# Editing an antibody Fv against a phage head-tail adapter protein

The target, a phage head-tail adapter protein from Clostridia: MLFKDTIELVSVITTKDEDGFPVTTEIKRQVFADKKSVRQSEFYQAALQNINLELMFDVRTVDYQEEKLLDYEGKRYKIVRTYDKDGEMTELICSRLESW

The starting Fv, numbered sequentially along each chain: VH: QVQLVQSGGEVKKPGASVKVSCKASGYTFTSYLISWVRQAPGQGLEWMGWINPNSGNTNYEQKFQGRVTMTTDTSTGTAYMELRSLTSDDTAVYYCARGFQKYDGNFPDAGLGVWGQGTTVTVSS VL: DIQLTQSPDSLAVSLGERATINCKSSQSLDNVYVDKNLLAWYQQKPGQPPKLLIYWASDRLSGVPDRFSGSGSGTDFTLTISSLQAEDVAVYYCQQGKSKTVTFGGGTKVDIK

The two are predicted to dock like this:
């Protein structure tokens, strides 16, 4: 299996400060990925729900730990849907995350 | 101990301006947004806007756009809210409040964890 | 604009009984970064500032009694006081933090029956 890209899978852990308020820390894991175009049918279906799908990635299922965010080429993406193709590969279907 | 201490109550005439101060202590002032919230007598809470003390950027509720100015003095750890062209409808208790977590451009601040004691502003002729 | 509608406007509950307050949002309050709903609950007693009780819909702030719990997701949220105490007489507000503009619910006054 040959991957042409890498992505950073992003998860967030939350701890508490001295006053009991949450503190968030990002954990990033770099994994190999194969970048793919969004299928026309998926793009159309998501657009009906006002979701603008932008990218898809194939990753090894063992490398995916149900993260909801990833970084690719300096941009952050929301993982809108996943699809386990055959137990070895997982498709990550992504939209661009708006910054706050 | 994180604390916000506000300036004292004020009585104003219609058409005047008021500037309320909010002195922060016990934390890194520039790391958290400061919101201003008011409450008219017997009424609910009304968000007026927030300021990012690190950048000076503000976001005002549409109702107050053009009448409110929020500023900070980072050397003293103090936030200010000025409301202009006062009417009797502006009679309220004015609160400053800090977000419950550090500001991060990737994540909005969902709640107001630390509140000042409130400043009563009375607008009467 | 995200609007929040609280119900009921007022509520009278016997000491030791359950109080339930609802908050409905005009839009989903989910957030993928923390995987939480950005809804907070506040308690306000007369002459005092609001006090944060619950953040992220269900996370209780340290020092808040266990009888306070938050639940719900998406657009429908609930604050529950499992066994009402005399000191719980107050007005309760929900607040959304998903958009850059903050909004509050209209409040729910809780009294002893």
């Amino acid at each position: 299996m040959l991957f042409k890209d890498t992505i950073e899978l992003v998860s967030v852990i939350t701890t508490k400060d001295e006053d009991g308020f949450p503190v968030t820390t990002e954990i990033k894991r770099q994994v190999f990925a194969d970048k793919k175009s969004v299928r026309q049918s998926e793009f159309y279906q998501a657009a009906l729900q006002n979701i603008n799908l932008e990218l898809m990635f194939d990753v090894r299922t063992v490398d995916y730990q149900e993260e909801k965010l990833l970084d690719y080429e300096g941009k952050r993406y929301k993982i809108v849907r996943t699809y386990d193709k055959d137990g070895e590969m997982t498709e990550l279907i992504c939209s661009r995350l708006e910054s706050w | 101990q994180v604390q916000l201490v506000q300036s004292g109550g004020e009585v104003k005439k219609p058409g005047a301006s008021v500037k309320v101060s909010c002195k922060a202590s016990g934390y890194t002032f520039t790391s958290y947004l400061i919101s201003w919230v008011r409450q008219a007598p017997g009424q609910g809470l009304e968000w007026m806007g927030w300021i990012n003390p690190n950048s000076g950027n503000t976001n005002y509720e549409q109702k107050f756009q053009g009448r409110v100015t929020m500023t900070t003095d980072t050397s003293t750890g103090t936030a200010y809210m000025e409301l202009r062209s006062l009417t009797s409808d502006d009679t309220a208790v004015y609160y400053c409040a800090r977000g419950f977590q550090k500001y991060d451009g990737n994540f909005p601040d969902a709640g107001l964890g630390v509140w000042g004691q409130g400043t009563t502003v009375t607008v009467s002729s | 604009d995200i609007q929040l509608t609280q119900s009921p406007d007022s509520l009278a509950v016997s000491l030791g009984e359950r109080a339930t307050i609802n908050c409905k949002s005009s839009q989903s309050l989910d957030n993928v970064y923390v995987d939480k709903n950005l809804l907070a609950w506040y308690q306000q007693k007369p002459g005092q500032p609001p006090k944060l009780l619950i953040y992220w819909a269900s996370d209780r702030l340290s020092g808040v009694p266990d009888r306070f719990s938050g639940s719900g997701s998406g657009t429908d949220f609930t604050l529950t006081i499992s066994s009402l105490q005399a000191e719980d007489v107050a007005v309760y507000y929900c607040q959304q933090g998903k958009s850059k503009t903050v909004t509050f619910g209209g409040g729910t006054k809780v009294d002893i029956k």

All structures and binding outcomes here are computed predictions, not measurements.

## CDR-H3 and its neighbors

Claim: asparagine in place of heavy-chain Asp104 in CDR-H3 makes a better binder. Agree or disagree? Agree, it is predicted to bind better. The aspartate sits near target Glu26, whereas asparagine only grazes target Thr24. Removing like-charge repulsion probably helps, and this variant becomes the current lead.

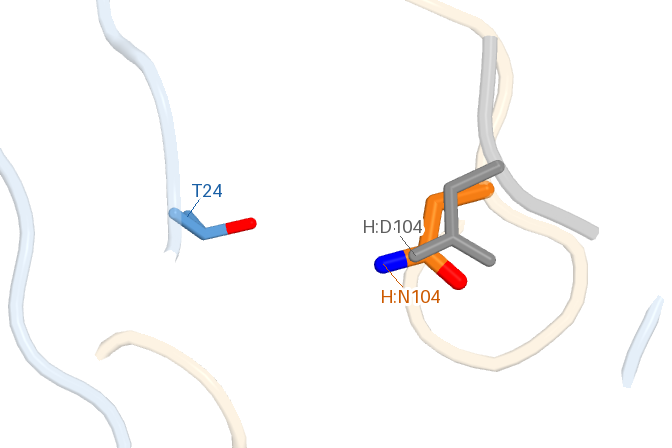
Asparagine (orange) in place of heavy-chain Asp104 (gray), with target Thr24 (blue). The close-ups each come from a single predicted structure, whose polar contacts are dashed; the text counts only contacts that most of the models share.

Is affinity likely to rise or fall with glutamate in place of heavy-chain Gly105 and phenylalanine in place of light-chain Leu61 in CDR-L2? It is predicted to rise. Position 105 loses its backbone hydrogen bond to target Trp100, but light-chain Lys98 gains one. The new ring covers target Gly20 as well as Phe21, plausibly burying more surface. Both edits carry forward, their contributions unseparated.

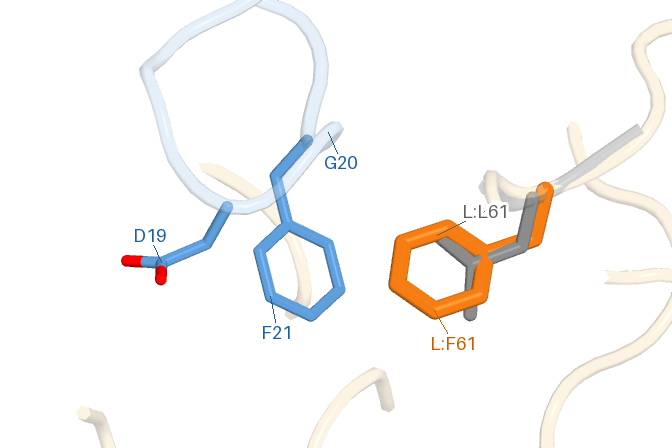
Phenylalanine in place of light-chain Leu61, with target Asp19, Gly20 and Phe21.

Does tyrosine in place of heavy-chain Asn106 strengthen or weaken the complex? It weakens it in the model. Tyrosine extends the contact from target Arg76 to Leu97 and Ser99. However, heavy-chain Ala110 and light-chain Lys98 let go of target Trp100, which may offset that gain. The current lead stands.

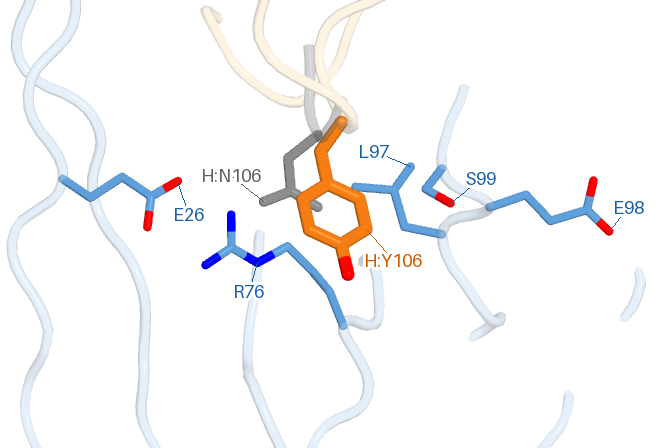
Tyrosine in place of heavy-chain Asn106, with target Arg76, Leu97 and Ser99.

Would threonine in place of heavy-chain Asp109 and asparagine in place of heavy-chain Gly113 make a weaker binder? Yes, a far weaker one is predicted. Neither original residue touches the target much, but heavy-chain Ala110 loses target Trp100 and heavy-chain Val114 loses target Phe21. The edits may disturb the shape of CDR-H3.

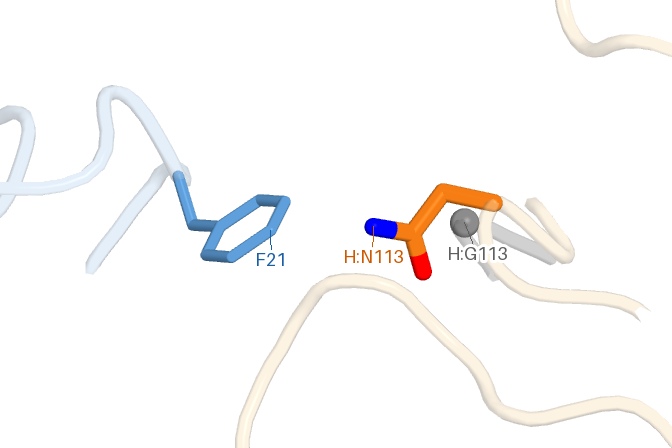
Asparagine in place of heavy-chain Gly113, with target Phe21.

Claim: arginine in place of heavy-chain Ala110, with asparagine in place of light-chain Asp35 in CDR-L1, improves binding. Agree or disagree? Disagree; predicted binding is worse. The salt bridge to target Lys68 becomes a neutral hydrogen bond. Arginine scarcely meets target Trp100, where alanine fitted, and heavy-chain Trp50 and Tyr103 lose that ring too.

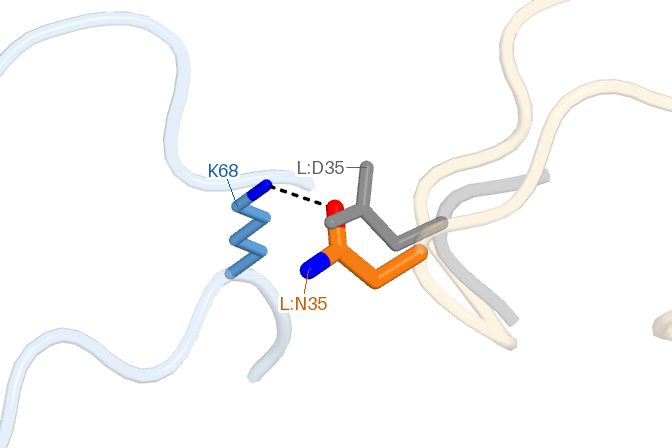
Asparagine in place of light-chain Asp35, with target Lys68.

Is leucine in place of heavy-chain Phe107 likely to gain or lose affinity? Likely neither; predicted affinity holds. Phenylalanine rests on target Thr24, while leucine only brushes target Trp100, so the ring seems dispensable. The current lead is unchanged.

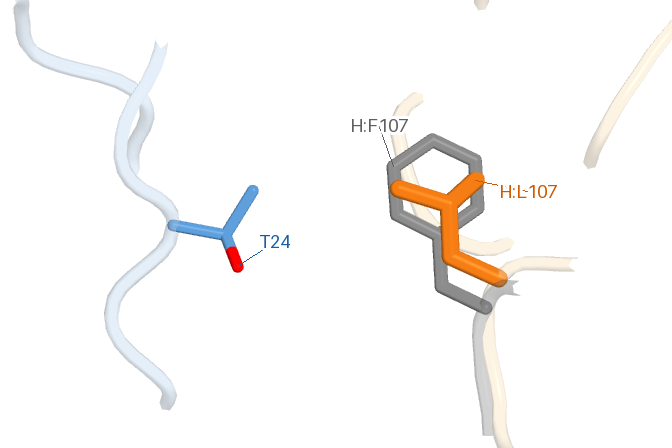
Leucine in place of heavy-chain Phe107, with target Thr24.

## CDR-L1 and the surrounding loops

Do aspartate in place of heavy-chain Asn104 and leucine in place of light-chain Val32 strengthen or weaken the complex? They greatly weaken it in the model. The negative charge returns beside target Glu26, consistent with the first step. Leucine also keeps only target Lys78, where valine reaches Lys68 too, so both edits may contribute.

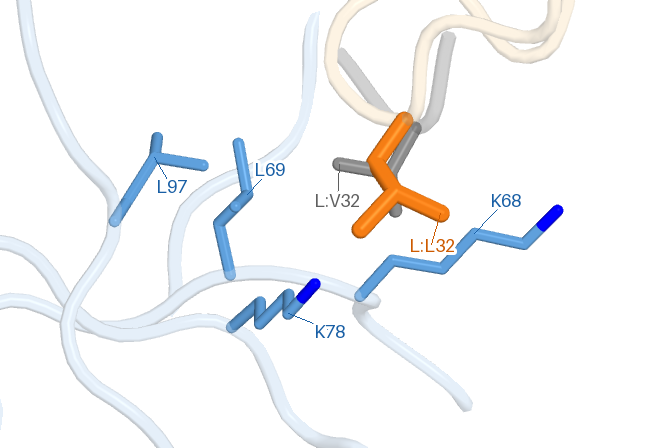
Leucine in place of light-chain Val32, with target Lys68, Leu69 and Lys78.

Would binding suffer with leucine in place of heavy-chain Phe100, threonine in place of heavy-chain Val114, tryptophan in place of light-chain Tyr33 and aspartate in place of light-chain Gly97? Yes, it is predicted to suffer badly. Tyr33 lies against target Val12, Thr24, Glu26 and Leu69, hydrogen-bonding to Glu26. Tryptophan abandons that site for target Arg76, Leu97, Ser99 and Trp100. Leucine keeps its contacts, but the more polar threonine nearly loses target Phe21.

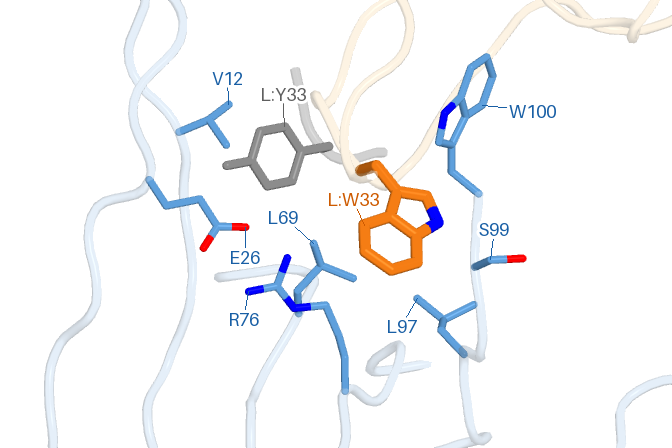
Tryptophan in place of light-chain Tyr33, with target Glu26, Leu69, Arg76 and Trp100.

Claim: binding improves with phenylalanine in place of heavy-chain Tyr103, arginine in place of heavy-chain Pro108, asparagine in place of heavy-chain Asp109 and arginine in place of light-chain framework Tyr55. Agree or disagree? Disagree; predicted binding is far worse. In the current lead, Tyr103 and Pro108 press against target Trp100, and Tyr55 against target Pro22. Arginines may suit these nonpolar contacts poorly, but the variant cannot be placed reliably, leaving the cause uncertain.

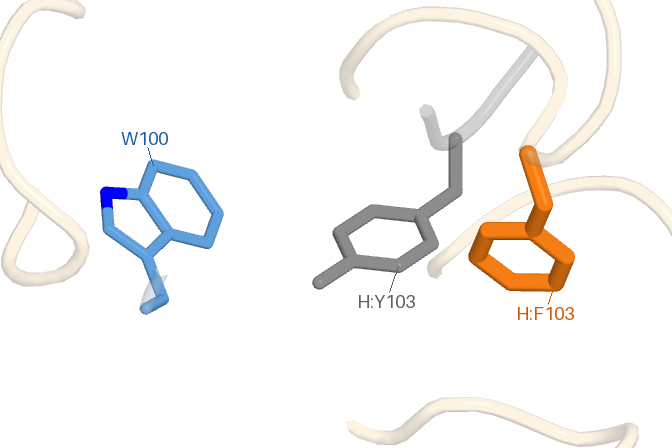
Phenylalanine in place of heavy-chain Tyr103, overlaid on the earlier pose, with target Trp100.

Should tyrosine in place of heavy-chain Phe100 gain or lose affinity? Neither is expected. Both rings sit against target Phe21 and Pro22, and the hydroxyl brings no evident benefit. The current lead keeps phenylalanine.

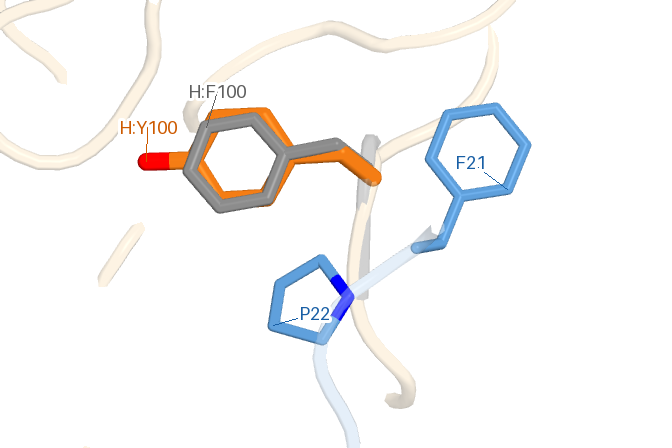
Tyrosine in place of heavy-chain Phe100, with target Phe21 and Pro22.

Is the complex strengthened or weakened by tyrosine in place of heavy-chain Trp50, aspartate in place of light-chain Val32, valine in place of light-chain Tyr33 and valine in place of light-chain Ser99? It is much weakened in the model. Aspartate gains a salt bridge to target Lys78, but valine at 33 retains only target Leu69, and the smaller ring at 50 hardly reaches target Trp100. Lost packing probably outweighs the new charge pair.

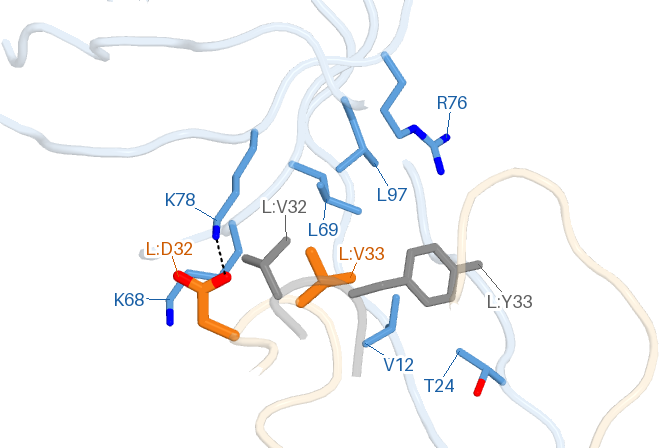
Aspartate in place of light-chain Val32 and valine in place of light-chain Tyr33, with target Leu69 and Lys78.

## CDR-H3 and the edges of the interface

Would four heavy-chain edits weaken binding: leucine in place of Phe100, threonine in place of Gln101, tyrosine in place of Asn106 and leucine in place of Phe107? No, the prediction is stronger binding, and this becomes the current lead. Leu100 keeps target Phe21 and Pro22, Thr101 settles more firmly on Pro22, and Tyr106 spans target Arg76, Leu97 and Glu98. Leu107 contributes little contact, while heavy-chain Asn104 and Glu105 gain backbone hydrogen bonds to target Trp100. Since Tyr106 alone is predicted to hurt, its value may depend on its neighbors.

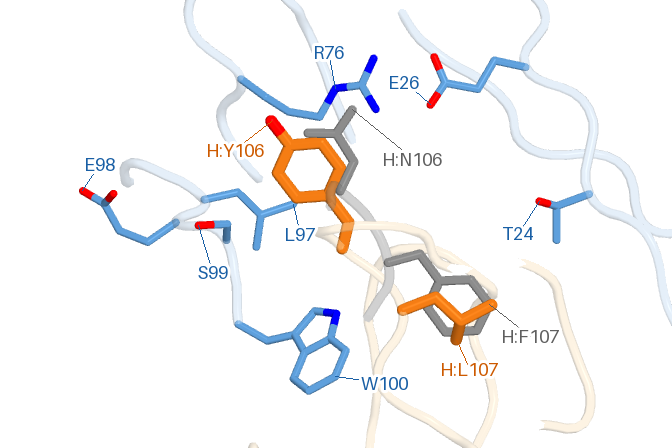
Tyrosine in place of heavy-chain Asn106 and leucine in place of heavy-chain Phe107, with target Thr24, Arg76, Leu97 and Glu98.

Claim: glutamate in place of heavy-chain Asn57 in CDR-H2 makes a better binder. Agree or disagree? Disagree; the prediction is about equal. Neither residue keeps contact with the target, and the edit is not kept.

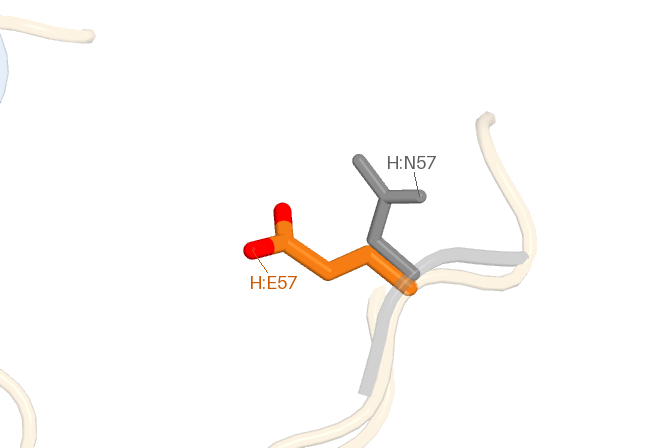
Glutamate in place of heavy-chain Asn57, with no target residue close enough to draw.

Is affinity likely to rise or fall with leucine in place of both heavy-chain Tyr106 and light-chain Tyr33? It is predicted to fall sharply. Leu106 keeps only target Arg76. Leu33 keeps target Val12 and Leu69 but loses Thr24 and Glu26, having neither tyrosine's reach nor its hydrogen-bonding hydroxyl.

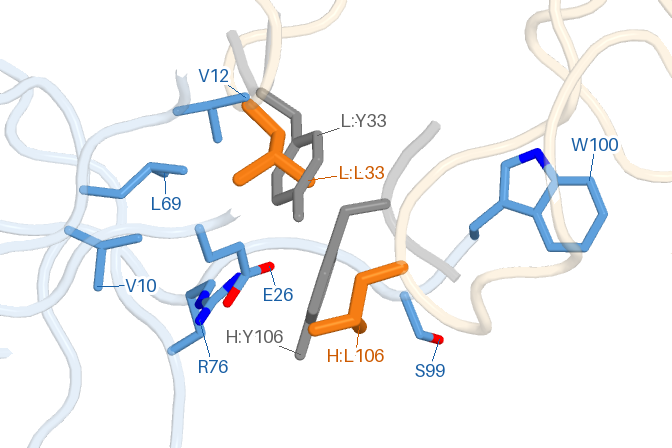
Leucine in place of heavy-chain Tyr106 and light-chain Tyr33, with target Val12, Glu26, Leu69 and Arg76.

Do glutamate in place of heavy-chain Tyr32 in CDR-H1 and phenylalanine in place of light-chain Val34 strengthen or weaken the complex? They are predicted to weaken it greatly. Tyr32 skims target Asp17, and Val34 skims target Val12, Thr14 and Thr24. Charge repulsion or crowding is conceivable, but no dependable pose emerges to support either.

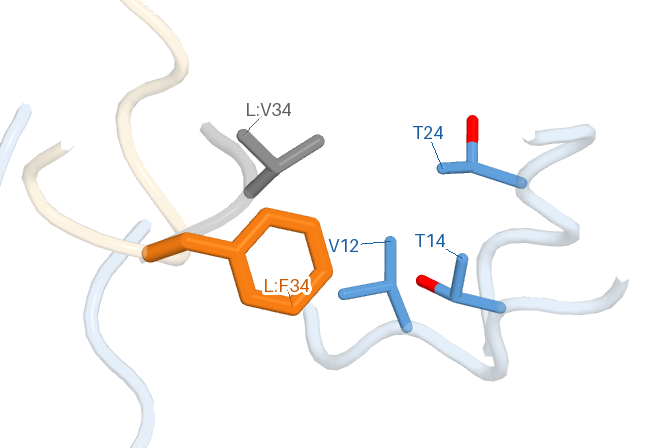
Phenylalanine in place of light-chain Val34, with target Val12, Thr14 and Thr24.

Would valine in place of heavy-chain Tyr106 and aspartate in place of light-chain Lys36 make a weaker binder? Yes, much weaker in the model. The short valine reaches only target Leu97, and heavy-chain Asn104 loses its bond to target Trp100. Position 36 stays out of steady contact, though its charge reversal could act indirectly.

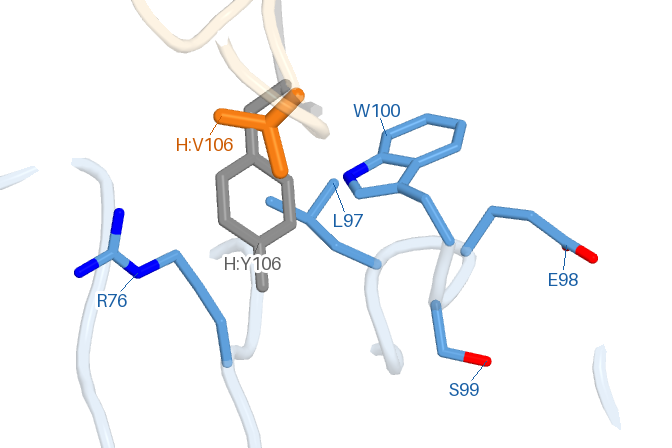
Valine in place of heavy-chain Tyr106, with target Arg76, Leu97 and Glu98.

Claim: binding improves with tyrosine in place of heavy-chain Asn104, tryptophan in place of heavy-chain Val114, threonine in place of light-chain Tyr33 and leucine in place of light-chain Phe61. Agree or disagree? Disagree; predicted binding is far worse. Tyr104 trades the bond to target Trp100 for bonds to target Glu26 and Arg76, while positions 114 and 61 still meet target Phe21. Thr33 loses target Thr24 and Glu26, a plausible cost, though no edit is isolated.

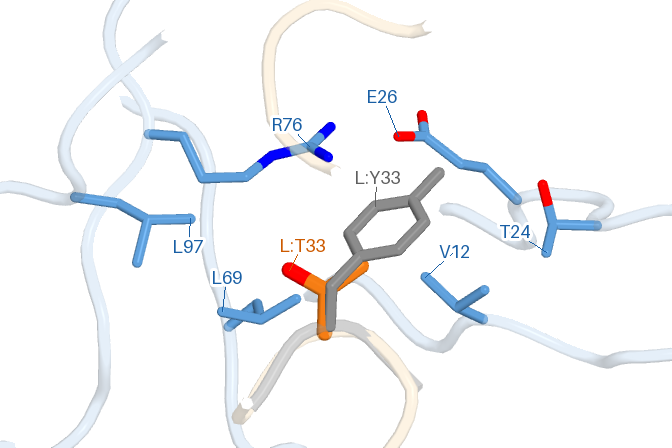
Threonine in place of light-chain Tyr33, with target Val12, Thr24, Glu26 and Leu69.

Is aspartate in place of light-chain Asn37 likely to gain or lose affinity? Likely neither; predicted affinity holds. Neither side chain engages the target steadily, and the current lead stands.

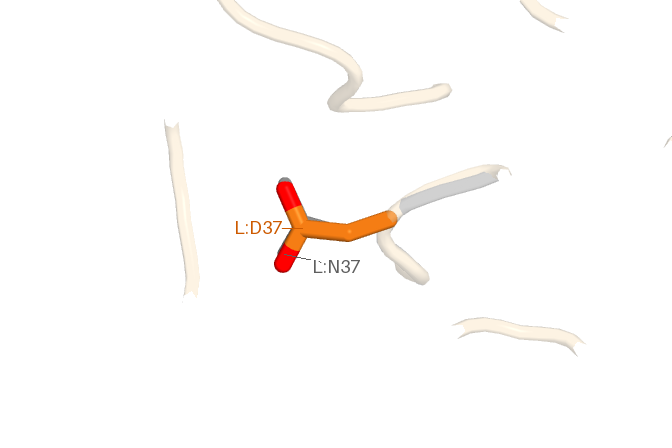
Aspartate in place of light-chain Asn37, with no target residue close enough to draw.

## The whole interface

The best design comes from step twelve and is predicted to bind far better than the start, with a confidently modeled interface. It carries heavy-chain Leu100, Thr101, Asn104, Glu105, Tyr106 and Leu107, plus light-chain Phe61.

Its sequence: VH: QVQLVQSGGEVKKPGASVKVSCKASGYTFTSYLISWVRQAPGQGLEWMGWINPNSGNTNYEQKFQGRVTMTTDTSTGTAYMELRSLTSDDTAVYYCARGLTKYNEYLPDAGLGVWGQGTTVTVSS VL: DIQLTQSPDSLAVSLGERATINCKSSQSLDNVYVDKNLLAWYQQKPGQPPKLLIYWASDRFSGVPDRFSGSGSGTDFTLTISSLQAEDVAVYYCQQGKSKTVTFGGGTKVDIK

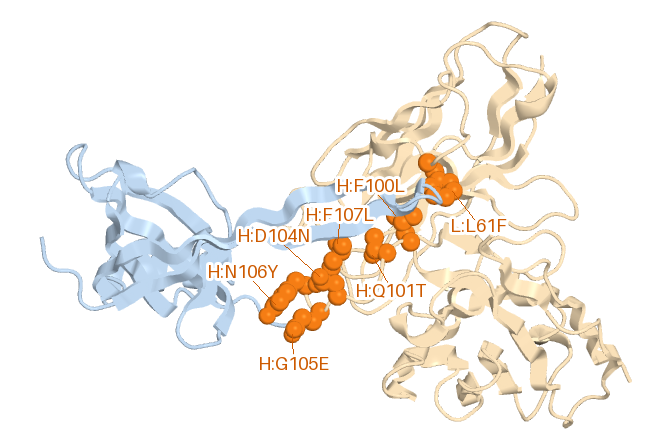
The final complex, with the target pale blue, the binder pale orange and side chains that differ from the start as orange spheres.

The predictions favor enclosing two nonpolar patches. Target Trp100 takes packing from heavy-chain Leu33, Trp50, Tyr103 and Pro108 and light-chain Lys100, plus backbone hydrogen bonds involving heavy-chain 104 and 105. Target Phe21 and Pro22 take largely nonpolar side chains: heavy-chain Leu100, Thr101 and Val114, and light-chain Tyr55, Trp56 and Phe61.

Elsewhere, they favor neutral asparagine at heavy-chain 104, the clearest single-edit gain. They also favor tyrosine at light-chain 33 to bond with target Glu26, valine at light-chain 32, and aspartate at light-chain 35 opposite target Lys68. Tyrosine at heavy-chain 106 is favored only alongside its companion edits.

The predictions argue against negative charge near target Glu26. Less certainly, because these edits come in combinations, they disfavor replacing light-chain Tyr33, shrinking heavy-chain Tyr106, putting arginine beside target Trp100, or altering heavy-chain Asp109 and Gly113.